Engineer: The target is a bacterial addiction module antitoxin: MPYKIIPTPEFIKNVKNLRKKFKNIKTDIENLSLKLENNPTIGTKLSTNTYKIRLKNSDINKGKSGGYRVITYIVNQQNEIILLTIYAKSNQEIITDSEIEKLIDNTNN

The starting minibinder is: MEEAKEILKNYSPEFKEALKKEASELPGKSYEEVIKEFVKLFKKKGPLNLYTFLFILKIYYYLN

Predicted starting complex, target first:
């Protein structure tokens, strides 16, 4: 069964804000969804079922290391990839366990 | 719609029904508009699974 890709309200809010500066973010997110279709667990594992993905920002010359970060939460029993948040590395270098726990708690509400 | 009909003939009835159902849940979009976007994405990216297409469509909806 293929995985559903579910953006959270936080993810959507951040995409809208990032689009103000980075006009090609829609294409970058399209490319993310194709990669997730092929491999739901791409990126660096942060904890059980939680991953950090480095996503290329086509509006800058820095490749994946200088682009966006997307945090995913995998719900294997439901075949779901939840996109918890996205941020630009230039705006935020790390994401804490507390921030991730808050994002997961918000999806349960 | 002739082009869409040709592309969709290789897709299962279950895919087509799921596409209709999910399209009805997008306010402000008709089934014809959803099909037009599907054809455009198919021509640009090749065959997509349903959930990938629906995710992309949601992103376009929320950003417009």
């Amino acid at each position: 069964m293929p995985y559903k890709i579910i953006p959270t309200p936080e993810f959507i809010k951040n995409v809208k804000n990032l689009r103000k500066k980075f006009k090609n973010i829609k294409t970058d997110i399209e490319n993310l969804s194709l990669k997730l279709e092929n491999n739901p667990t791409i990126g660096t594992k942060l904890s059980t079922n939680t991953y950090k993905i480095r996503l290329k920002n086509s509006d800058i010359n820095k490749g994946k290391s200088g682009g966006y970060r997307v945090i995913t939460y995998i719900v294997n029993q439901q075949n779901e990839i939840i996109l918890l948040t996205i941020y630009a590395k230039s705006n935020q270098e790390i994401i804490t366990d507390s921030e991730i726990e808050k994002l997961i708690d918000n999806t349960n509400n | 719609m002739e082009e869409a009909k040709e592309i969709l003939k290789n897709y299962s009835p279950e895919f087509k029904e799921a596409l209709k159902k999910e399209a009805s849940e997008l306010p402000g979009k008709s089934y014809e508009e959803v099909i037009k976007e599907f054809v455009k994405l198919f021509k640009k990216k090749g065959p997509l699974n349903l959930y990938t297409f629906l995710f992309i469509l949601k992103i376009y909806y929320y950003l417009n």

All structures and binding outcomes here are a model's predictions, not measurements.

The first change is K45→Y. Binder K45 hydrogen-bonds to target N31 and rests against L34. What happens?

Analyst: The mutant is expected to be a stronger binder and becomes the best design so far. Y45 keeps target L34 while touching and hydrogen-bonding to E30. A ring probably covers this helix surface better.

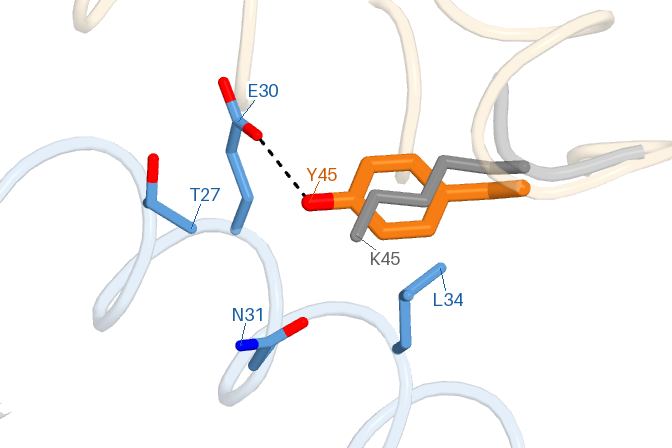
K45→Y near target E30, N31 and L34, with the old side chain gray, the new orange and target residues blue. Here and below, any dashes link polar atoms that lie close in one sampled model; the description keeps to bonds found in a majority of the models.

Engineer: What about adding K44→H, N49→A and T52→H? Binder K44 forms a salt bridge with target E30, N49 touches target E37, and T52 meets target S33 and hydrogen-bonds to E37.

Analyst: That is predicted to be severely damaging and is dropped. The model cannot place the binder reliably. Lost polar contacts may be responsible, but no single change can be blamed.

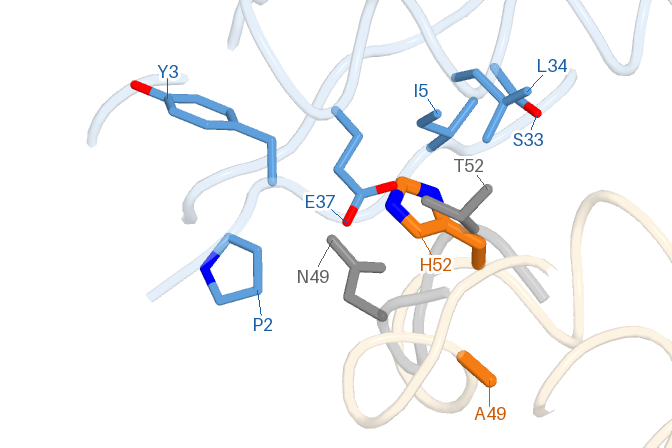
T52→H and N49→A near target S33 and E37.

Engineer: And L48→M, where the binder's loop leucine only grazes target L34?

Analyst: It is superior by the score and is kept. M48 settles against target L34, and binder N49 gains a backbone hydrogen bond to target E37. Methionine's longer reach probably closes a gap.

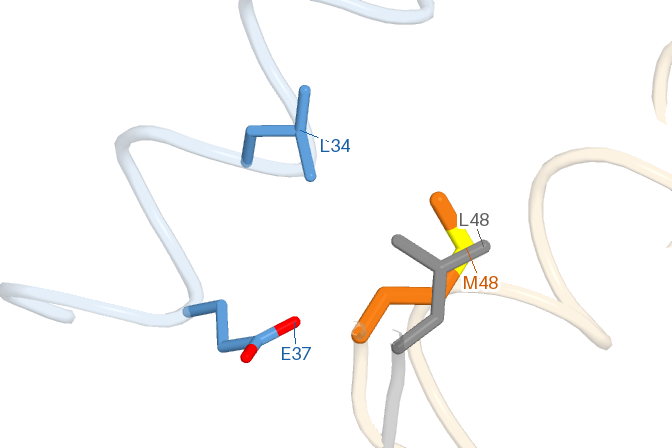
L48→M near target L34 and E37.

Engineer: Next come F15→E, Y60→H and Y62→E. Binder F15 has no stable contact, Y60 touches target K26 and hydrogen-bonds to E30, and Y62 touches target I12.

Analyst: Predicted binding is about unchanged, so none is kept. H60 retains target K26 and the E30 bond, E62 adds a salt bridge to target K16, and E15 brushes target P2. Binder Y51 loses target Y3, so gains and losses may cancel.

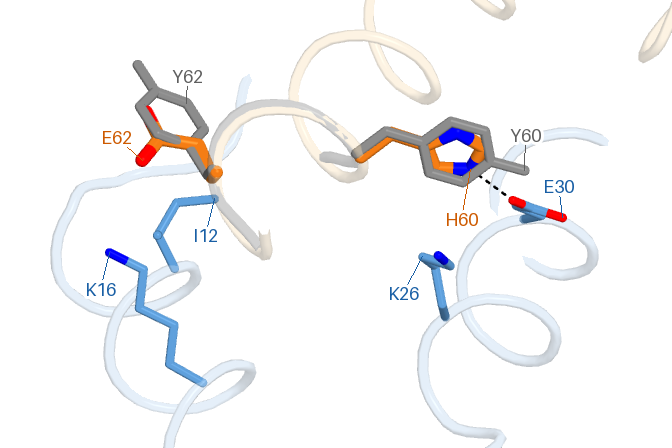
Y60→H and Y62→E near target I12, K16, K26 and E30.

Engineer: How does N49→S fare? Binder N49 lies against target E37 and makes a backbone hydrogen bond to it.

Analyst: By the model, this mutant is less likely to bind, so N49 stays. Serine adds a hydrogen bond to target E37 but gives up the packing, which may matter more in this setting.

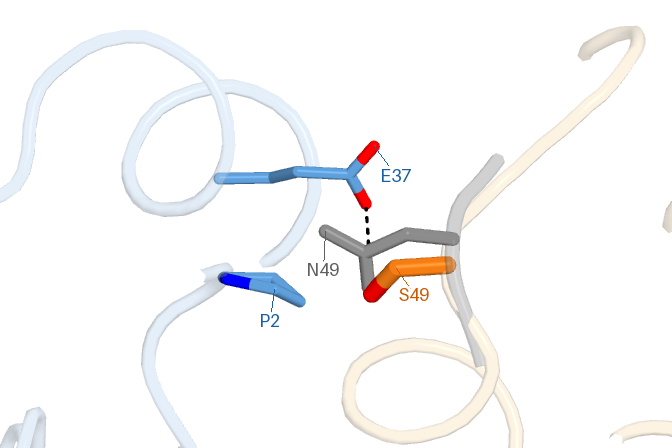
N49→S near target P2 and E37.

Engineer: Consider Y51→F, Y60→H and L63→W. Binder Y51 covers target P2, Y3 and K4, and Y60 meets target K26 and E30. Binder L63 nestles among target V15, K16, R19 and K26.

Analyst: The combination is inferior by the score and is set aside. F51 keeps its partners and H60 its hydrogen bond, but W63 trades target V15 and K16 for I25. Tryptophan may be too bulky there, though its effect isn't isolated.

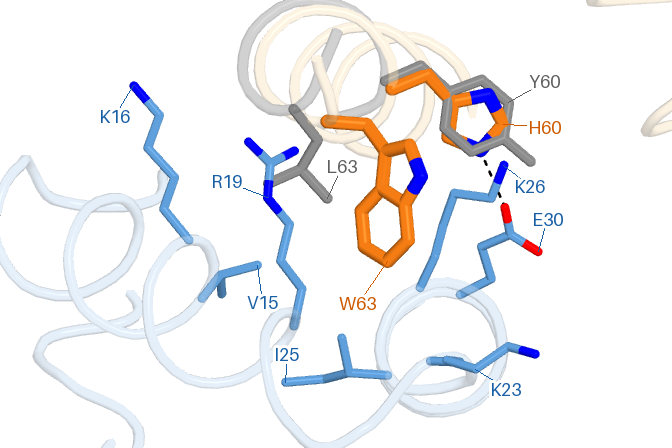
L63→W and Y60→H near target V15, K16, R19, I25, K26 and E30.

Engineer: What does F55→I do? Binder F55, on helix 4, contacts target I5, P7, I29, S33 and L83.

Analyst: A far weaker binder is expected, so F55 stays. Isoleucine loses target I29 and S33, and new contacts elsewhere don't compensate. The ring seems necessary to span this mostly hydrophobic patch between strands and helix.

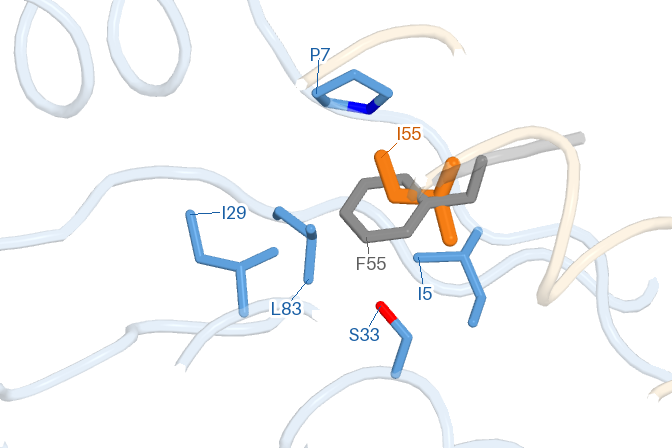
F55→I near target I5, P7, I29, S33 and L83.

Engineer: And F55→L with Y60→E and L63→F? The originals touch, respectively, that patch, target K26 and E30, and target V15, K16, R19 and K26.

Analyst: This mutant is much less likely to bind, by the model, and is discarded. L55 also misses target I29 and S33. E60 swaps target E30 for a salt bridge with K26, and F63 loses target K16. Removing the ring at binder position 55 plausibly contributes again.

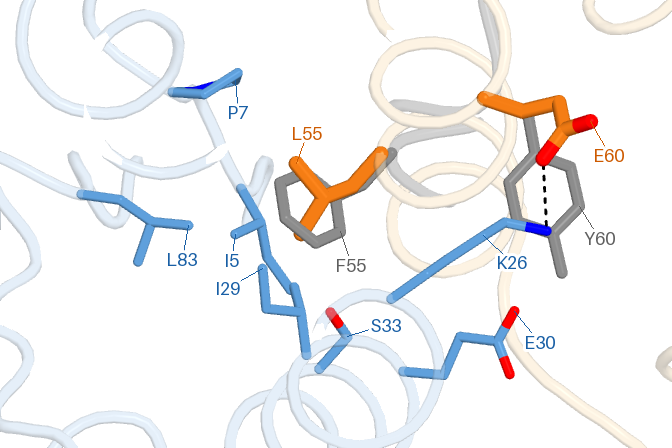
F55→L and Y60→E near target I5, P7, K26, I29, E30 and S33.

Engineer: What about Y45→W? Binder Y45 lies against target E30 and L34, hydrogen-bonding to E30.

Analyst: It is predicted to be tolerated, with no clear gain, so Y45 remains. Tryptophan keeps those contacts and adds target T27 and N31, while binder Y60 loses its packing against target E30. Tyrosine may already cover enough surface.

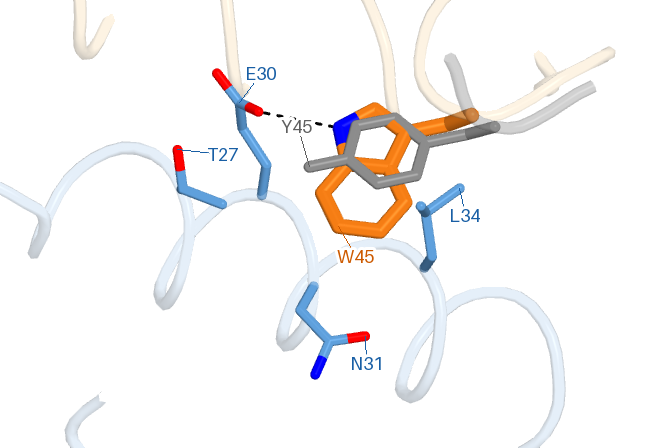
Y45→W near target T27, E30, N31 and L34.

Engineer: Now take K44→D, N49→D and Y60→R. Binder K44 pairs with target E30, N49 meets target E37, and Y60 spans target K26 and E30.

Analyst: These are predicted to be damaging together and aren't kept. D44 loses the salt bridge, and D49 puts negative charge beside target E37. R60 pairs with target E30 but sits near the positive K26. Repulsion probably contributes.

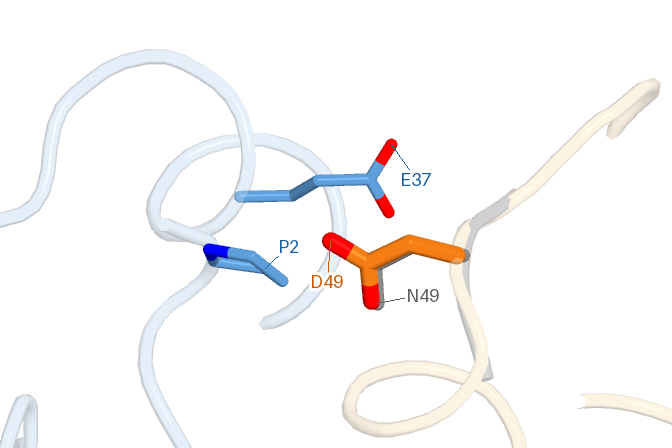
N49→D near target P2 and E37.

Engineer: How about Y45→L, T52→R and Y62→W? Binder Y45 contacts target E30 and L34, T52 target S33 and E37, and Y62 target I12.

Analyst: The mutant is inferior by the score, leaving the best design so far unchanged. R52 hydrogen-bonds to target S33 and the E30 backbone instead of E37, and W62 keeps target I12. Binder L45 and M48 both lack contact with target L34, which may outweigh the new bonds.

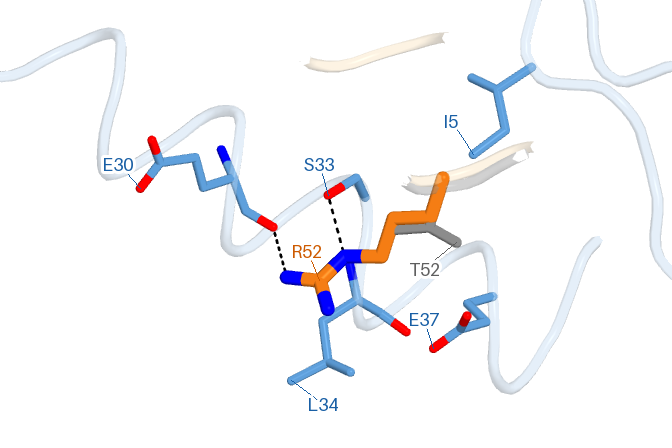
T52→R near target E30, S33, L34 and E37.

Engineer: Next are F15→E, S30→T and N49→S. Binder F15 and S30 have no lasting target contacts, while N49 touches target E37.

Analyst: Together they are predicted to be advantageous, and all carry forward. E15 and S49 both touch target P2, S49 keeps the backbone bond to target E37, and T30 stays uninvolved. Since N49→S alone is unfavorable, the shared contact with P2 may make the difference.

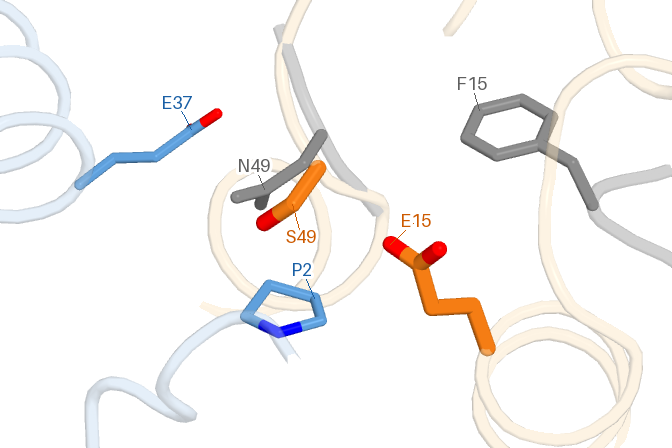
N49→S and F15→E near target P2 and E37.

Engineer: What follows from A4→G, K58→T and Y60→H? Binder A4 has no regular partner, K58 touches target P7, and Y60 now touches only target K26.

Analyst: The model finds this mutant more likely to bind, making it the best design so far. H60 keeps target K26 and hydrogen-bonds to E30, T58 only skims target P7, and G4 remains uninvolved. The bond may help, although H60 also appears in earlier mutants that bring no gain.

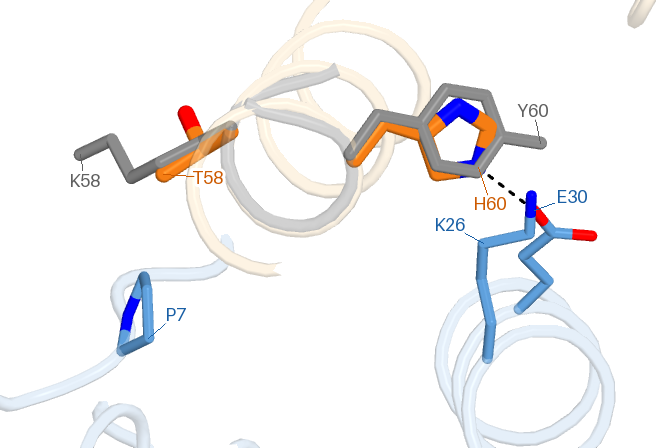
Y60→H and K58→T near target P7, K26 and E30.

Engineer: And M48→K, S49→N and H60→F? Binder M48 touches target L34, S49 target P2 and E37, and H60 target K26 and E30.

Analyst: It is expected to be a much weaker binder and is dropped. F60 cannot hydrogen-bond to target E30, and binder E15 loses target P2. Those losses may outweigh the packing that K48 and N49 add against target E37.

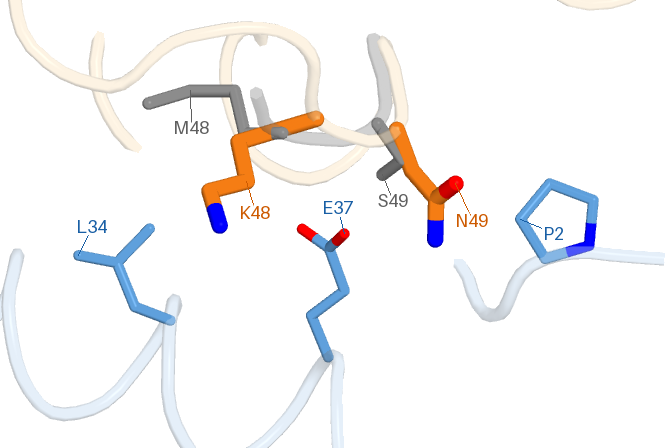
S49→N and M48→K near target P2, L34 and E37.

Engineer: What about Y62→E alone? Binder Y62 now rests on target I12 and K16.

Analyst: It is about level by the score, so Y62 stays. Glutamate keeps target I12 and forms a salt bridge with K16, apparently an even exchange for the ring's packing.

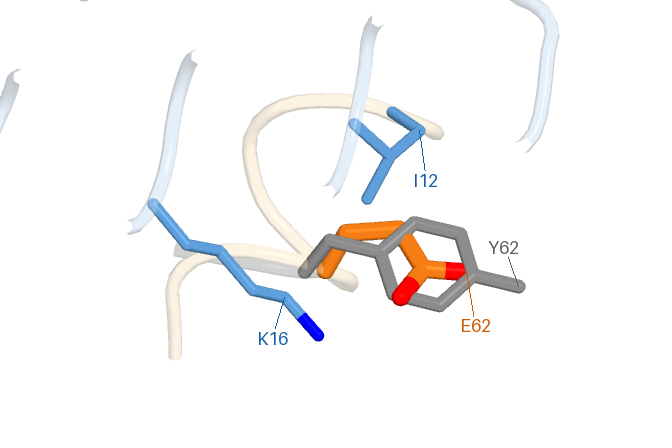
Y62→E near target I12 and K16.

Engineer: Then E2→K, L26→M and Y45→F? Binder E2 and L26 make no consistent contacts, while Y45 touches target L34 and hydrogen-bonds to E30.

Analyst: The changes are predicted to be tolerated without benefit and aren't kept. Binder K2 and M26 find no partners. F45 still covers target E30 and L34 without the hydrogen bond, suggesting that the ring matters more than the hydroxyl.

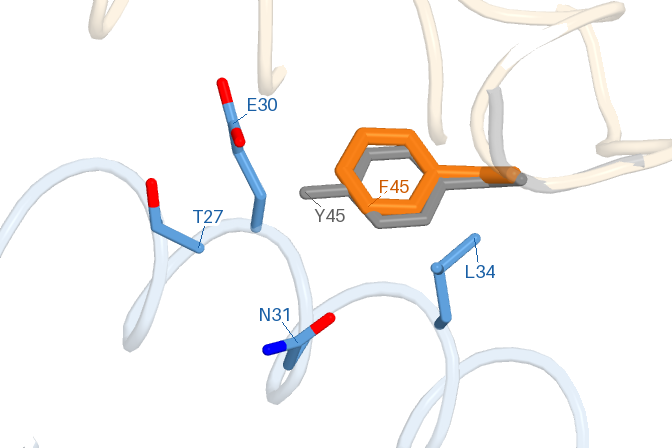
Y45→F near target E30 and L34.

Engineer: Which design is best overall?

Analyst: The one carrying A4→G, F15→E, S30→T, K45→Y, L48→M, N49→S, K58→T and Y60→H, expected to be a far stronger binder than the start: MEEGKEILKNYSPEEKEALKKEASELPGKTYEEVIKEFVKLFKKYGPMSLYTFLFILTIHYYLN

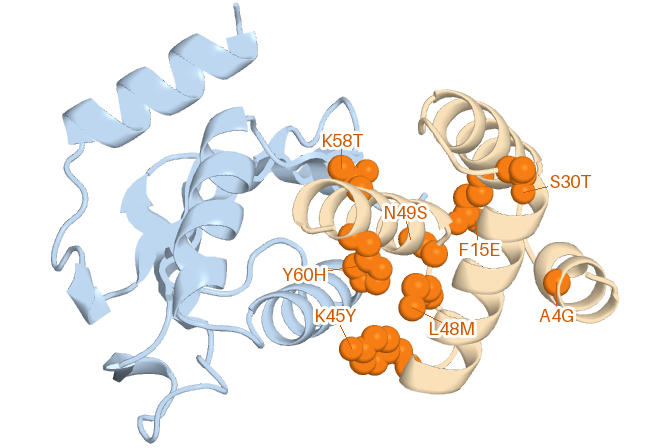
The final complex, with the target pale blue, the binder pale orange and changed side chains as orange spheres.

Engineer: What does this target want from a binder?

Analyst: The predictions favor phenylalanine at binder position 55, reaching across target I5, P7, I29, S33 and L83. They also favor an aromatic ring at 45 and methionine at 48, both against target L34. Single changes support all three.

Combined changes suggest, less firmly, keeping binder K44 and H60 as polar partners for target E30, binder T52 for target E37, and binder E15 with S49 around target P2. Binder Y51 and L63 extend the packing on either side of F55, while position 62 accepts tyrosine or glutamate.

The predictions disfavor smaller aliphatic residues at 55 and, more tentatively, bulky rings at 63, like charges beside target E37 or K26, and uncovering target L34. An extra hydrogen bond or salt bridge doesn't necessarily improve predicted binding when it costs packing.